The target is a DUF6265 domain-containing protein.

Target sequence: MKKYLFLIFLSVLIISCKNNTQAEQIQKEVVVKNYDKINQLNWLIGTWTNETDGEYSQETWSKENDSTYTGFSFVEVNGKPEQALTMALEEKENNLLLSFLKVDEKNPKPYTLTLISSEEGKFVFDNQNIDFPEKVIYTNPAKDSLHTWIEVEIEGEPTKTDFYFTRK

Starting minibinder: MEEEYRRAFEEFERDAPTLSEEEILEFARFFARFPARLPEAASLLMRKVGNRRVRRRIRRIVLREGPKQPPLVFLLYAAML

Folding the sequences together gives this model.
């Protein structure tokens, strides 16, 4: 019984390796042709840490598939972890969308921004809201550095809030 | 902290139509002392306050006096739409 289970398990692994190789070749060709916006953000994959005013936060990005990265973020408040939000980057219909969602919300209100510029490695996401204009910017100023910031206009006054992360 | 925050939340929810602009802004500053709850409080403030100028002043207060951590700031922005 154990010997047969081992052989069956080994056969499945071999088939999976061959299928993965074929899928990787197909996905590589498709990704190069169809998902060039999200591919420019491959450097974002991994875990990033921030400390602001002595409080710790963490942002982790993973590749879910060729067109989608998923993110998870939390903050420590008063020394205790808080579930903060999930995030997604999705390229569809030639747009790259950045979305945020609070994890424990029973009636979640997703917040989505669209990529409007990626010149010189500065990824600018815009909420396209006339009444509350907001931009979220992601940059990689060094291999292990993530600089993000939020731009809003409040009462005619521009406001910028910067976050500096280091790769874990 | 939970008791103090919840009492203020219920007070504002009940009394908001009778509050002056300055009283509303004082509530916003008080809620900013509770960073983990601030997105919830901001949503309440936006539901109860219809004046666009006062809403913009509320946003300014909560962004300046509220949490500085990225996830809480992003959630706060979503609540203020």

All structures and outcomes here come from a structure prediction model rather than from measurement, so real binding may differ.

## R57K

What happens when R57K exchanges one positive side chain for another in the binder's helix 4? The modelled interface improves, and this mutant becomes the running best. Neither residue keeps a steady hold on the target. Elsewhere, binder Y77 gains a hydrogen bond to target T161, and binder L81 settles against target N129, so the benefit appears to be indirect.

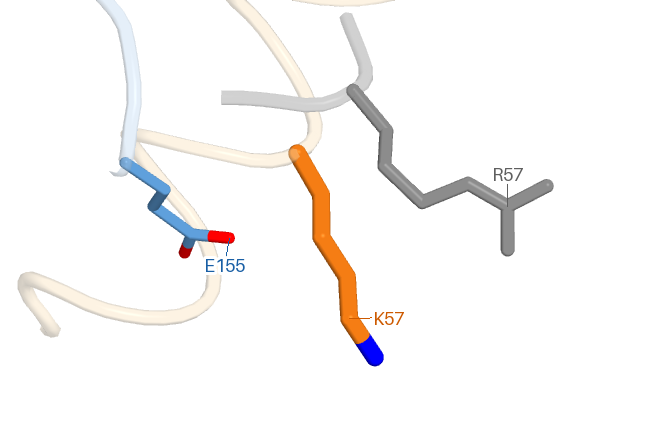
R57K near target E155, with the old side chain in gray, the new one in orange and the target in blue. The close-ups each come from a single predicted structure, whose polar contacts are dashed; the text follows the consensus of the predictions, so the two can differ.

## L75H

How does a more polar side chain fare in helix 5, with L75H? The mutant comes out far behind in the prediction. The binder's leucine rests against target L85 and K102, whereas with histidine the binder cannot be placed reliably. A leucine and the hydrocarbon stem of a lysine make a greasy surface, which probably suits a polar ring poorly.

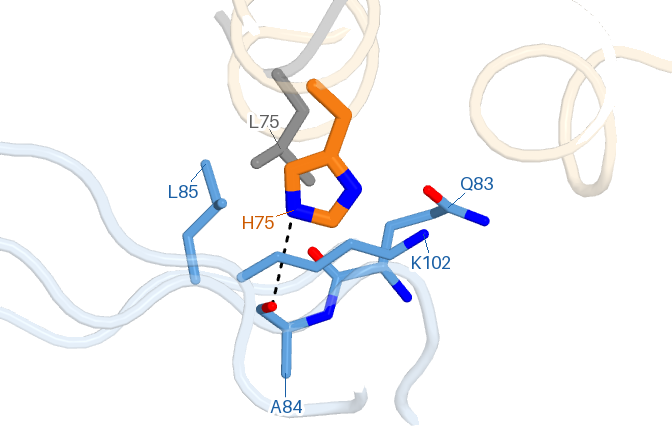
L75H beside target Q83, A84, L85 and K102.

## P71A

What does P71A do near the start of helix 5? The modelled interaction gets weaker, so proline stays. Its ring lies against target strand residues S57, S73, F74 and V75, of which alanine reaches only S73. Binder F74 also loses target F163, and the contacts gained with R57K disappear. Proline plausibly supplies both a compact fit and a rigid start for the helix.

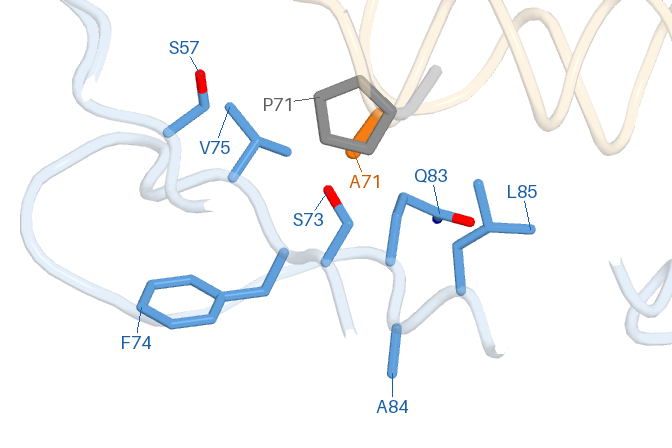
P71A among target S57, S73, F74 and V75.

## M80F

And if M80F puts an aromatic ring at the other end of that helix? The result is inferior by the score. Both side chains touch target F132, so the ring finds no new partner. Meanwhile binder R60 loses its salt bridge to target E155, and binder Y77 and L81 let go of target T161 and N129. Flexible methionine may accommodate its neighbours more easily.

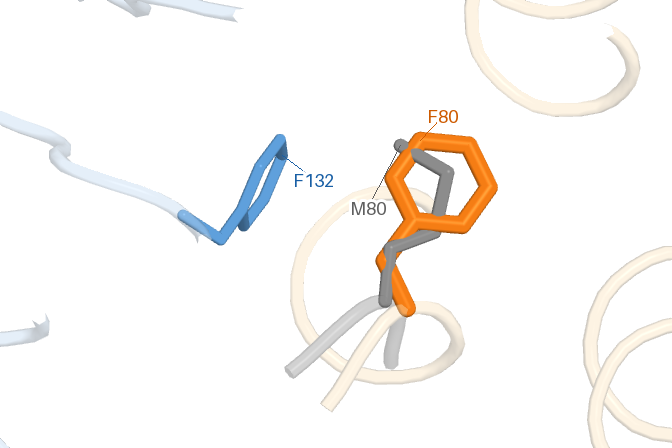
M80F next to target F132.

## P71Y

Does a large side chain, as in P71Y, behave differently from alanine? The modelled interface deteriorates sharply. Of the proline's target partners, tyrosine keeps only V75. The binder shifts, pulling its R56, Q69 and P70 away from target E155, V75 and N50, respectively. The likely trouble is too much bulk where the helix sits close to the strands.

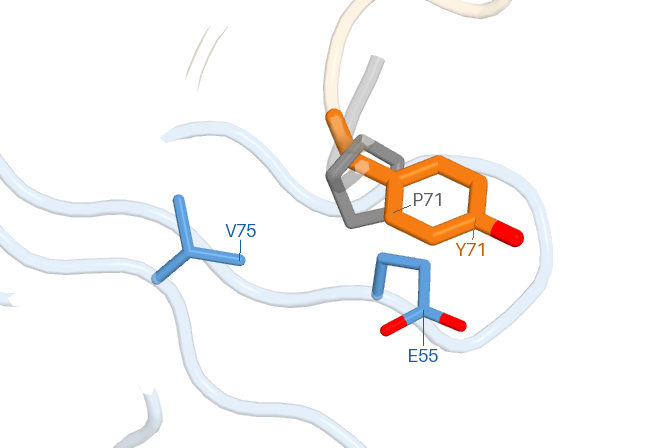
P71Y with target E55 and V75, the old binder overlaid on the new pose.

## A36F

What about adding bulk in helix 3, with A36F? This mutant comes out ahead in the prediction, and F36 joins K57 in the running best. Alanine has no lasting contact with the target. Phenylalanine reaches target V75 and V77 and adds a backbone hydrogen bond with target Q83. Covering those nonpolar valines seems to outweigh a lost hydrogen bond between binder Q69 and target E55.

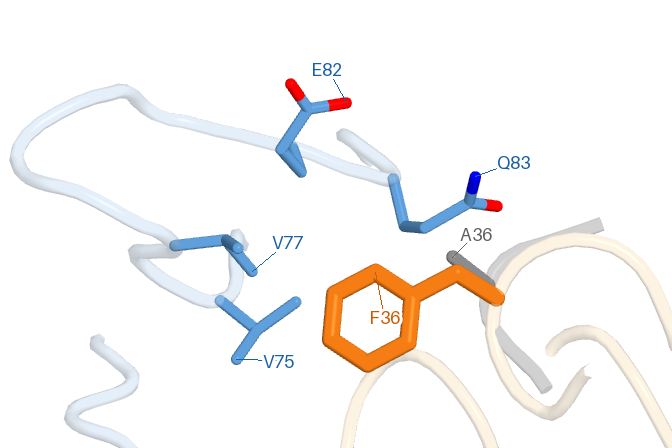
A36F alongside target V75, V77, E82 and Q83.

## A78I

How does enlarging an alanine play out in helix 5, with A78I? The modelled interaction gets much weaker, and the replacement is set aside. Alanine sits against target Y111, while the isoleucine has no steady partner and the binder adopts a different pose. A branched side chain may be awkward in this particular sequence, though the contacts do not show why.

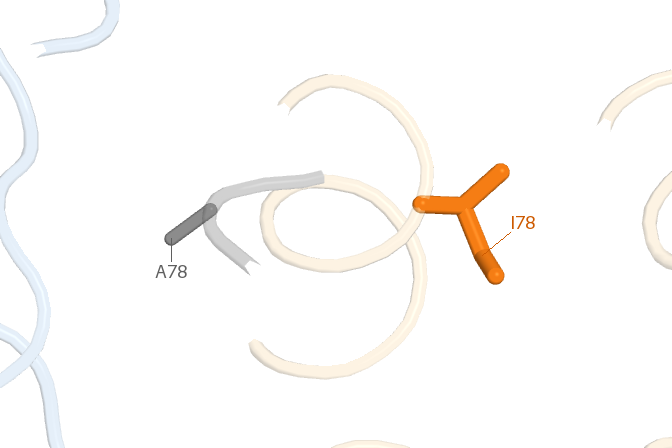
A78I with the old binder overlaid on the new pose and no target residue near enough to draw.

## F36R

What if F36R trades the ring in helix 3 for a positive charge? The two designs come out about level in the prediction, and the running best keeps phenylalanine. Arginine gives up target V75, V77 and Q83 but forms a salt bridge with target E55, to which binder Q69 also regains its hydrogen bond. This position can apparently use either the nonpolar patch or the nearby acid.

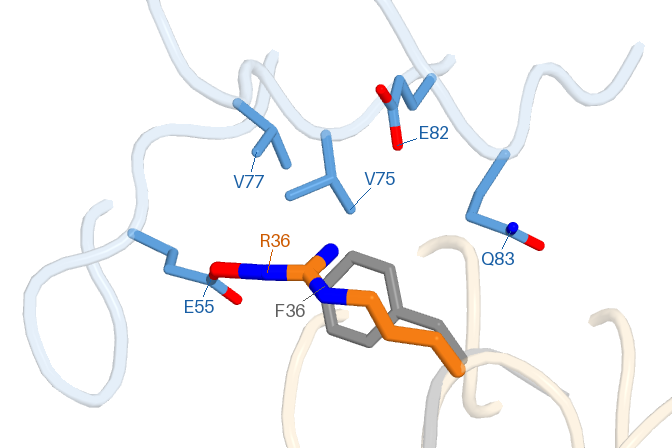
F36R with target E55, V75, V77 and Q83.

## R56N, L72S and F74L

What follows when R56N in helix 4 comes with L72S and F74L in helix 5? The modelled interface deteriorates, and none is kept. Binder F74 spans target F100, V136, I150 and F163, but in the shifted pose leucine meets only target T161. Binder S72 leaves target V75 and Q83 for F100 and a hydrogen bond to S73, while binder N56 hydrogen-bonds to target E155. The new polar bonds may not repay the lost hydrophobic packing, although no single replacement can be blamed.

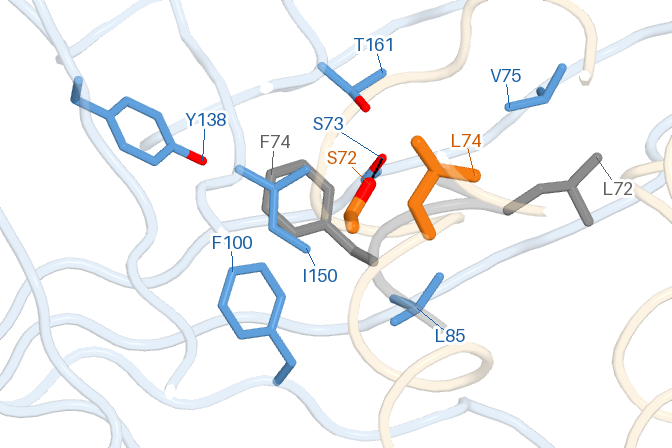
F74L and L72S amid target S73, V75, F100, I150 and T161.

## P71F

Does dropping tyrosine's hydroxyl matter, if we try P71F in helix 5? This mutant is far inferior to the running best by the score. Proline nestles against target S57, S73, F74 and V75, but phenylalanine leaves the binder without a trustworthy placement. Since both aromatic residues fare so poorly, ring size and the loss of proline are likelier causes than the hydroxyl.

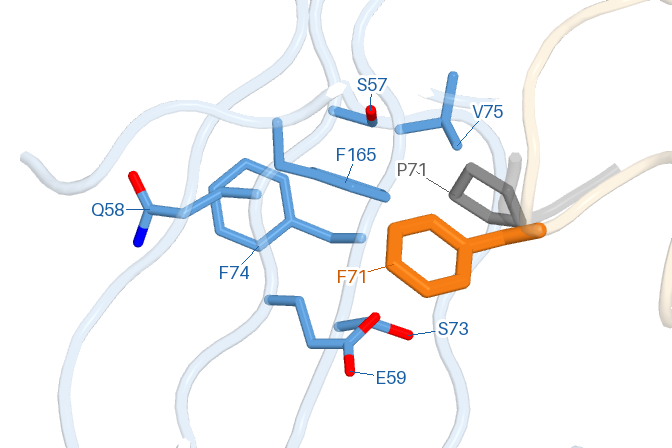
P71F near target S57, S73, F74 and V75.

## K57Y

How does helix 4 respond when K57Y swaps a charge for a ring? The modelled interaction gets far weaker. The binder's lysine only grazes target E155, yet with tyrosine no dependable pose emerges. Positive charge near an acidic loop may matter, but so faint a contact does not explain so large a change.

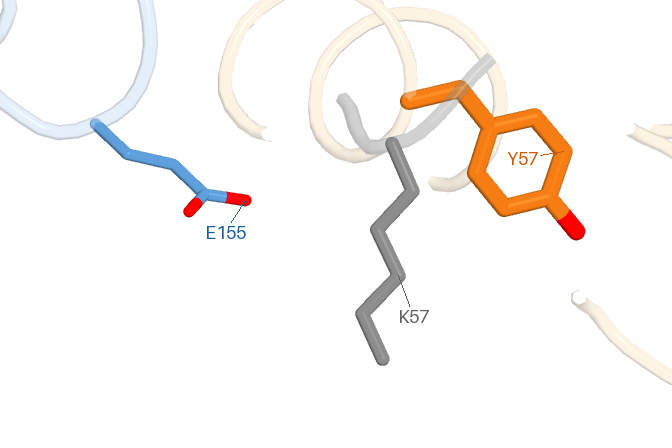
K57Y near target E155, with the mutant superimposed on the earlier design's pose.

## A41F

What would you expect from A41F, another phenylalanine in helix 3? It comes out far behind in the prediction. Neither the old nor the new residue engages the target steadily, so the contacts offer no explanation. The ring might disturb the binder's own packing, but that is conjecture.

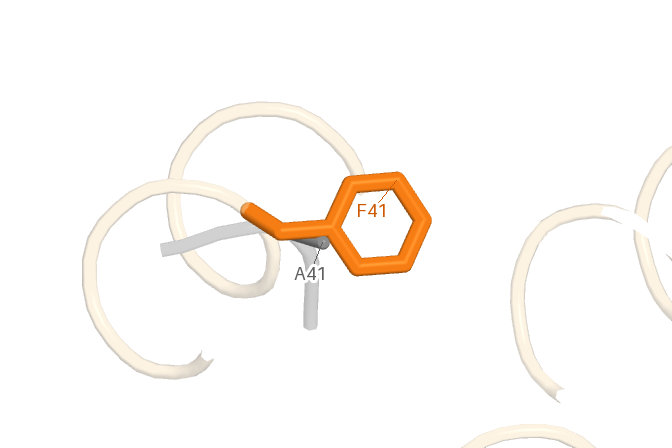
A41F, with no target residue close enough to be shown.

## R53P, P71D and L75H

What comes of combining R53P in helix 4 with P71D and L75H in helix 5? The modelled interface deteriorates severely, and the binder's position becomes uncertain. Binder R53 has no regular partner, but P71 sits on the target's strands and L75 on target Q83, L85 and K102. Proline can disrupt a helix, aspartate is costly to bury, and L75H has already fared badly alone. Any of these could contribute.

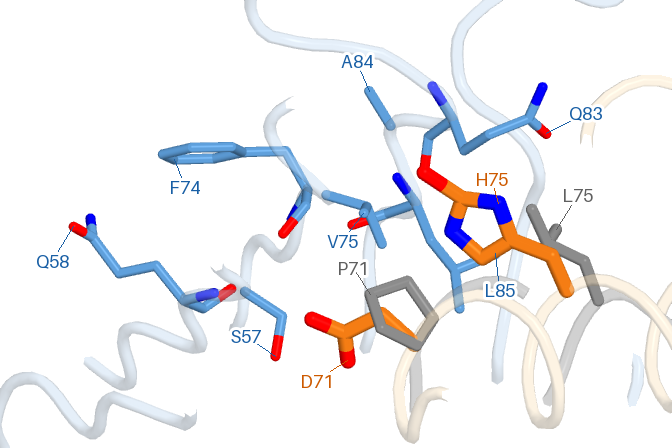
P71D and L75H with target S57, F74, V75, Q83 and L85.

## R59V, P70Q and A78F

Where does R59V in helix 4 lead, together with P70Q and A78F in helix 5? The mutant is greatly inferior by the score. Binder V59 keeps target F132 and adds I154. Binder Q70 trades target N50 for hydrogen bonds to E59 and Y138, and binder F78 reaches target L101 and K102 as well as Y111.

However, the pose moves, separating binder L63, P71 and F74 from target I154, S57 and F163, respectively. The local gains seem to cost the wider fit, though we cannot tell which replacement is responsible.

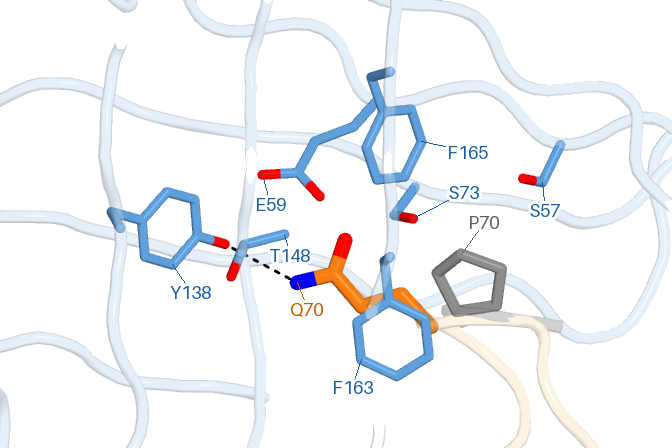
P70Q among target E59, Y138, F163 and F165.

## Q69N, L76I and A78I

What happens when Q69N, in the loop before helix 5, accompanies L76I and A78I within the helix? The modelled interaction gets much stronger, and all three enter the running best. Binder Q69 leans on target E55 and V75, whereas the shorter asparagine hydrogen-bonds to the backbone of target T52. Binder position 76 has no steady target contact before or after, and position 78 stays against target Y111. Other contacts rearrange, with binder L63 moving from target I154 to V152 and binder R60 taking up I154.

Recall that A78I alone is strongly unfavorable, so its effect evidently depends on its company. The new loop bond may steady the helix, but the credit belongs to the combination.

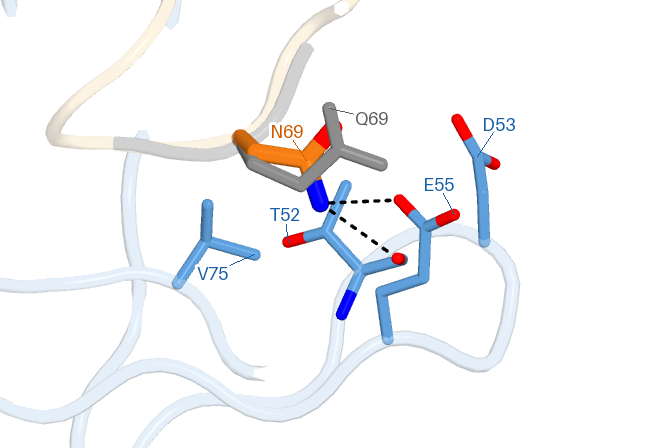
Q69N beside target T52, D53, E55 and V75.

## N69Q, P71A and L75A

What if N69Q restores the loop's glutamine while P71A and L75A trim helix 5? The mutant falls far behind in the prediction. Binder Q69 exchanges the bond to target T52 for one to E55. Binder A71 touches target S73 and F74 but misses S57 and V75, and binder A75 merely brushes target Q83 and L85, losing K102. Thinner packing and the lost loop bond probably add up, though their shares cannot be separated.

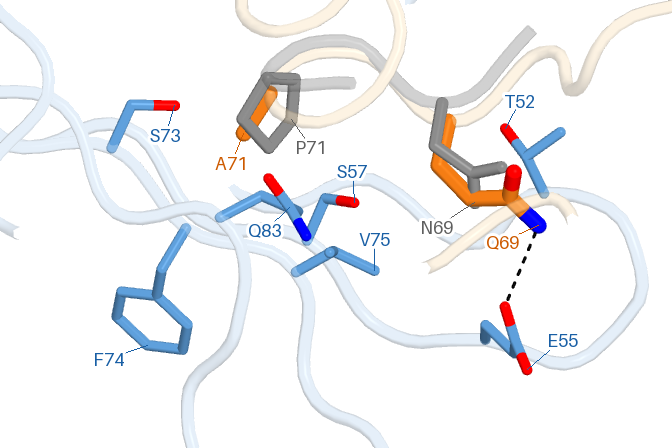
P71A and N69Q with target T52, E55, S57, S73, F74 and V75.

## P71T

How does a small polar residue compare with proline in helix 5, as in P71T? The modelled interface deteriorates. Threonine loses target S57 but stays against target F74 and V75, and it hydrogen-bonds to target S73 and the backbone of target F74. Binder N69, however, switches from target T52 to S57, while binder K68 and V73 lose target T161 and I150. The added bonds apparently cannot make up for proline's shape and rigidity.

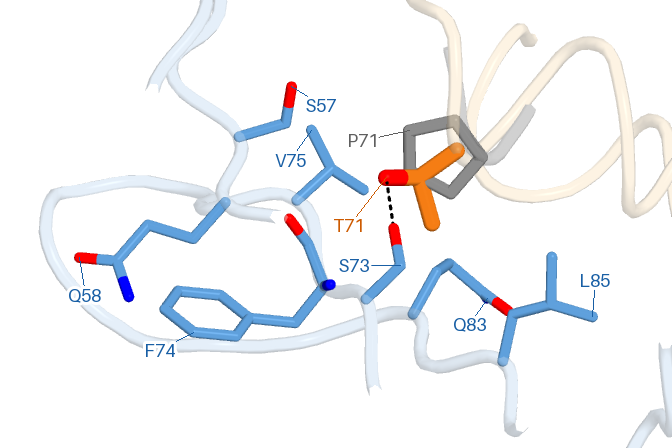
P71T among target S57, S73, F74 and V75.

## The resulting design

The best design overall carries A36F, R57K, Q69N, L76I and A78I. It comes out far ahead of the start in the prediction, with a confidently modelled interface.

Final sequence: MEEEYRRAFEEFERDAPTLSEEEILEFARFFARFPFRLPEAASLLMRKVGNRRVRRKIRRIVLREGPKNPPLVFLIYIAML

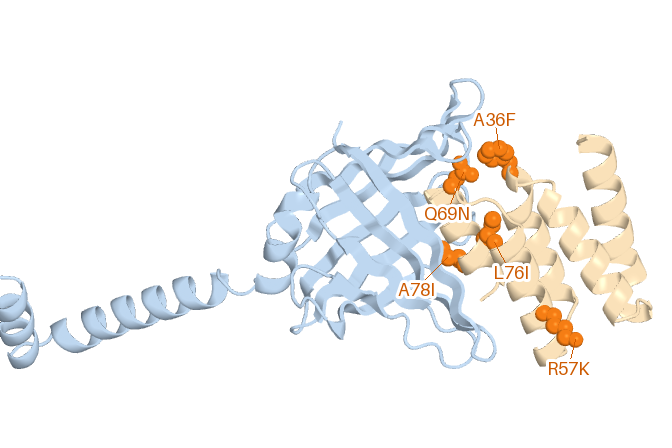
The whole final complex, with the target in pale blue, the binder in pale orange and side chains that differ from the start as orange spheres.

So what does this target want from a binder? The predictions favor a largely hydrophobic helix laid across its strands. That helix begins with binder P70 against target N50, F163 and F165, followed by P71, which outperforms every alternative tried. Binder F74 fills the hydrophobic patch around target F100, V136 and I150, binder L75 covers target L85 and K102, and binder Y77 lies against target Y111 and F132. Support is most direct for P71 and L75, since P70 and F74 change only in combinations and Y77 is never varied.

Around this core, the predictions favor a side chain at binder position 36 long enough to reach the target, either phenylalanine for its valines or arginine for its E55. They also favor binder N69, bonded to the backbone of target T52, as a set with I76 and I78. Helix 4 offers arginines to target D131, E155 and E157, and does best with lysine at position 57.

The modelled interface suffers from aromatic rings at binder positions 41, 57, 71 and 80, from histidine at 75, and from A78I on its own. Above all, the predictions favor keeping helix 5 seated over adding local contacts that displace it.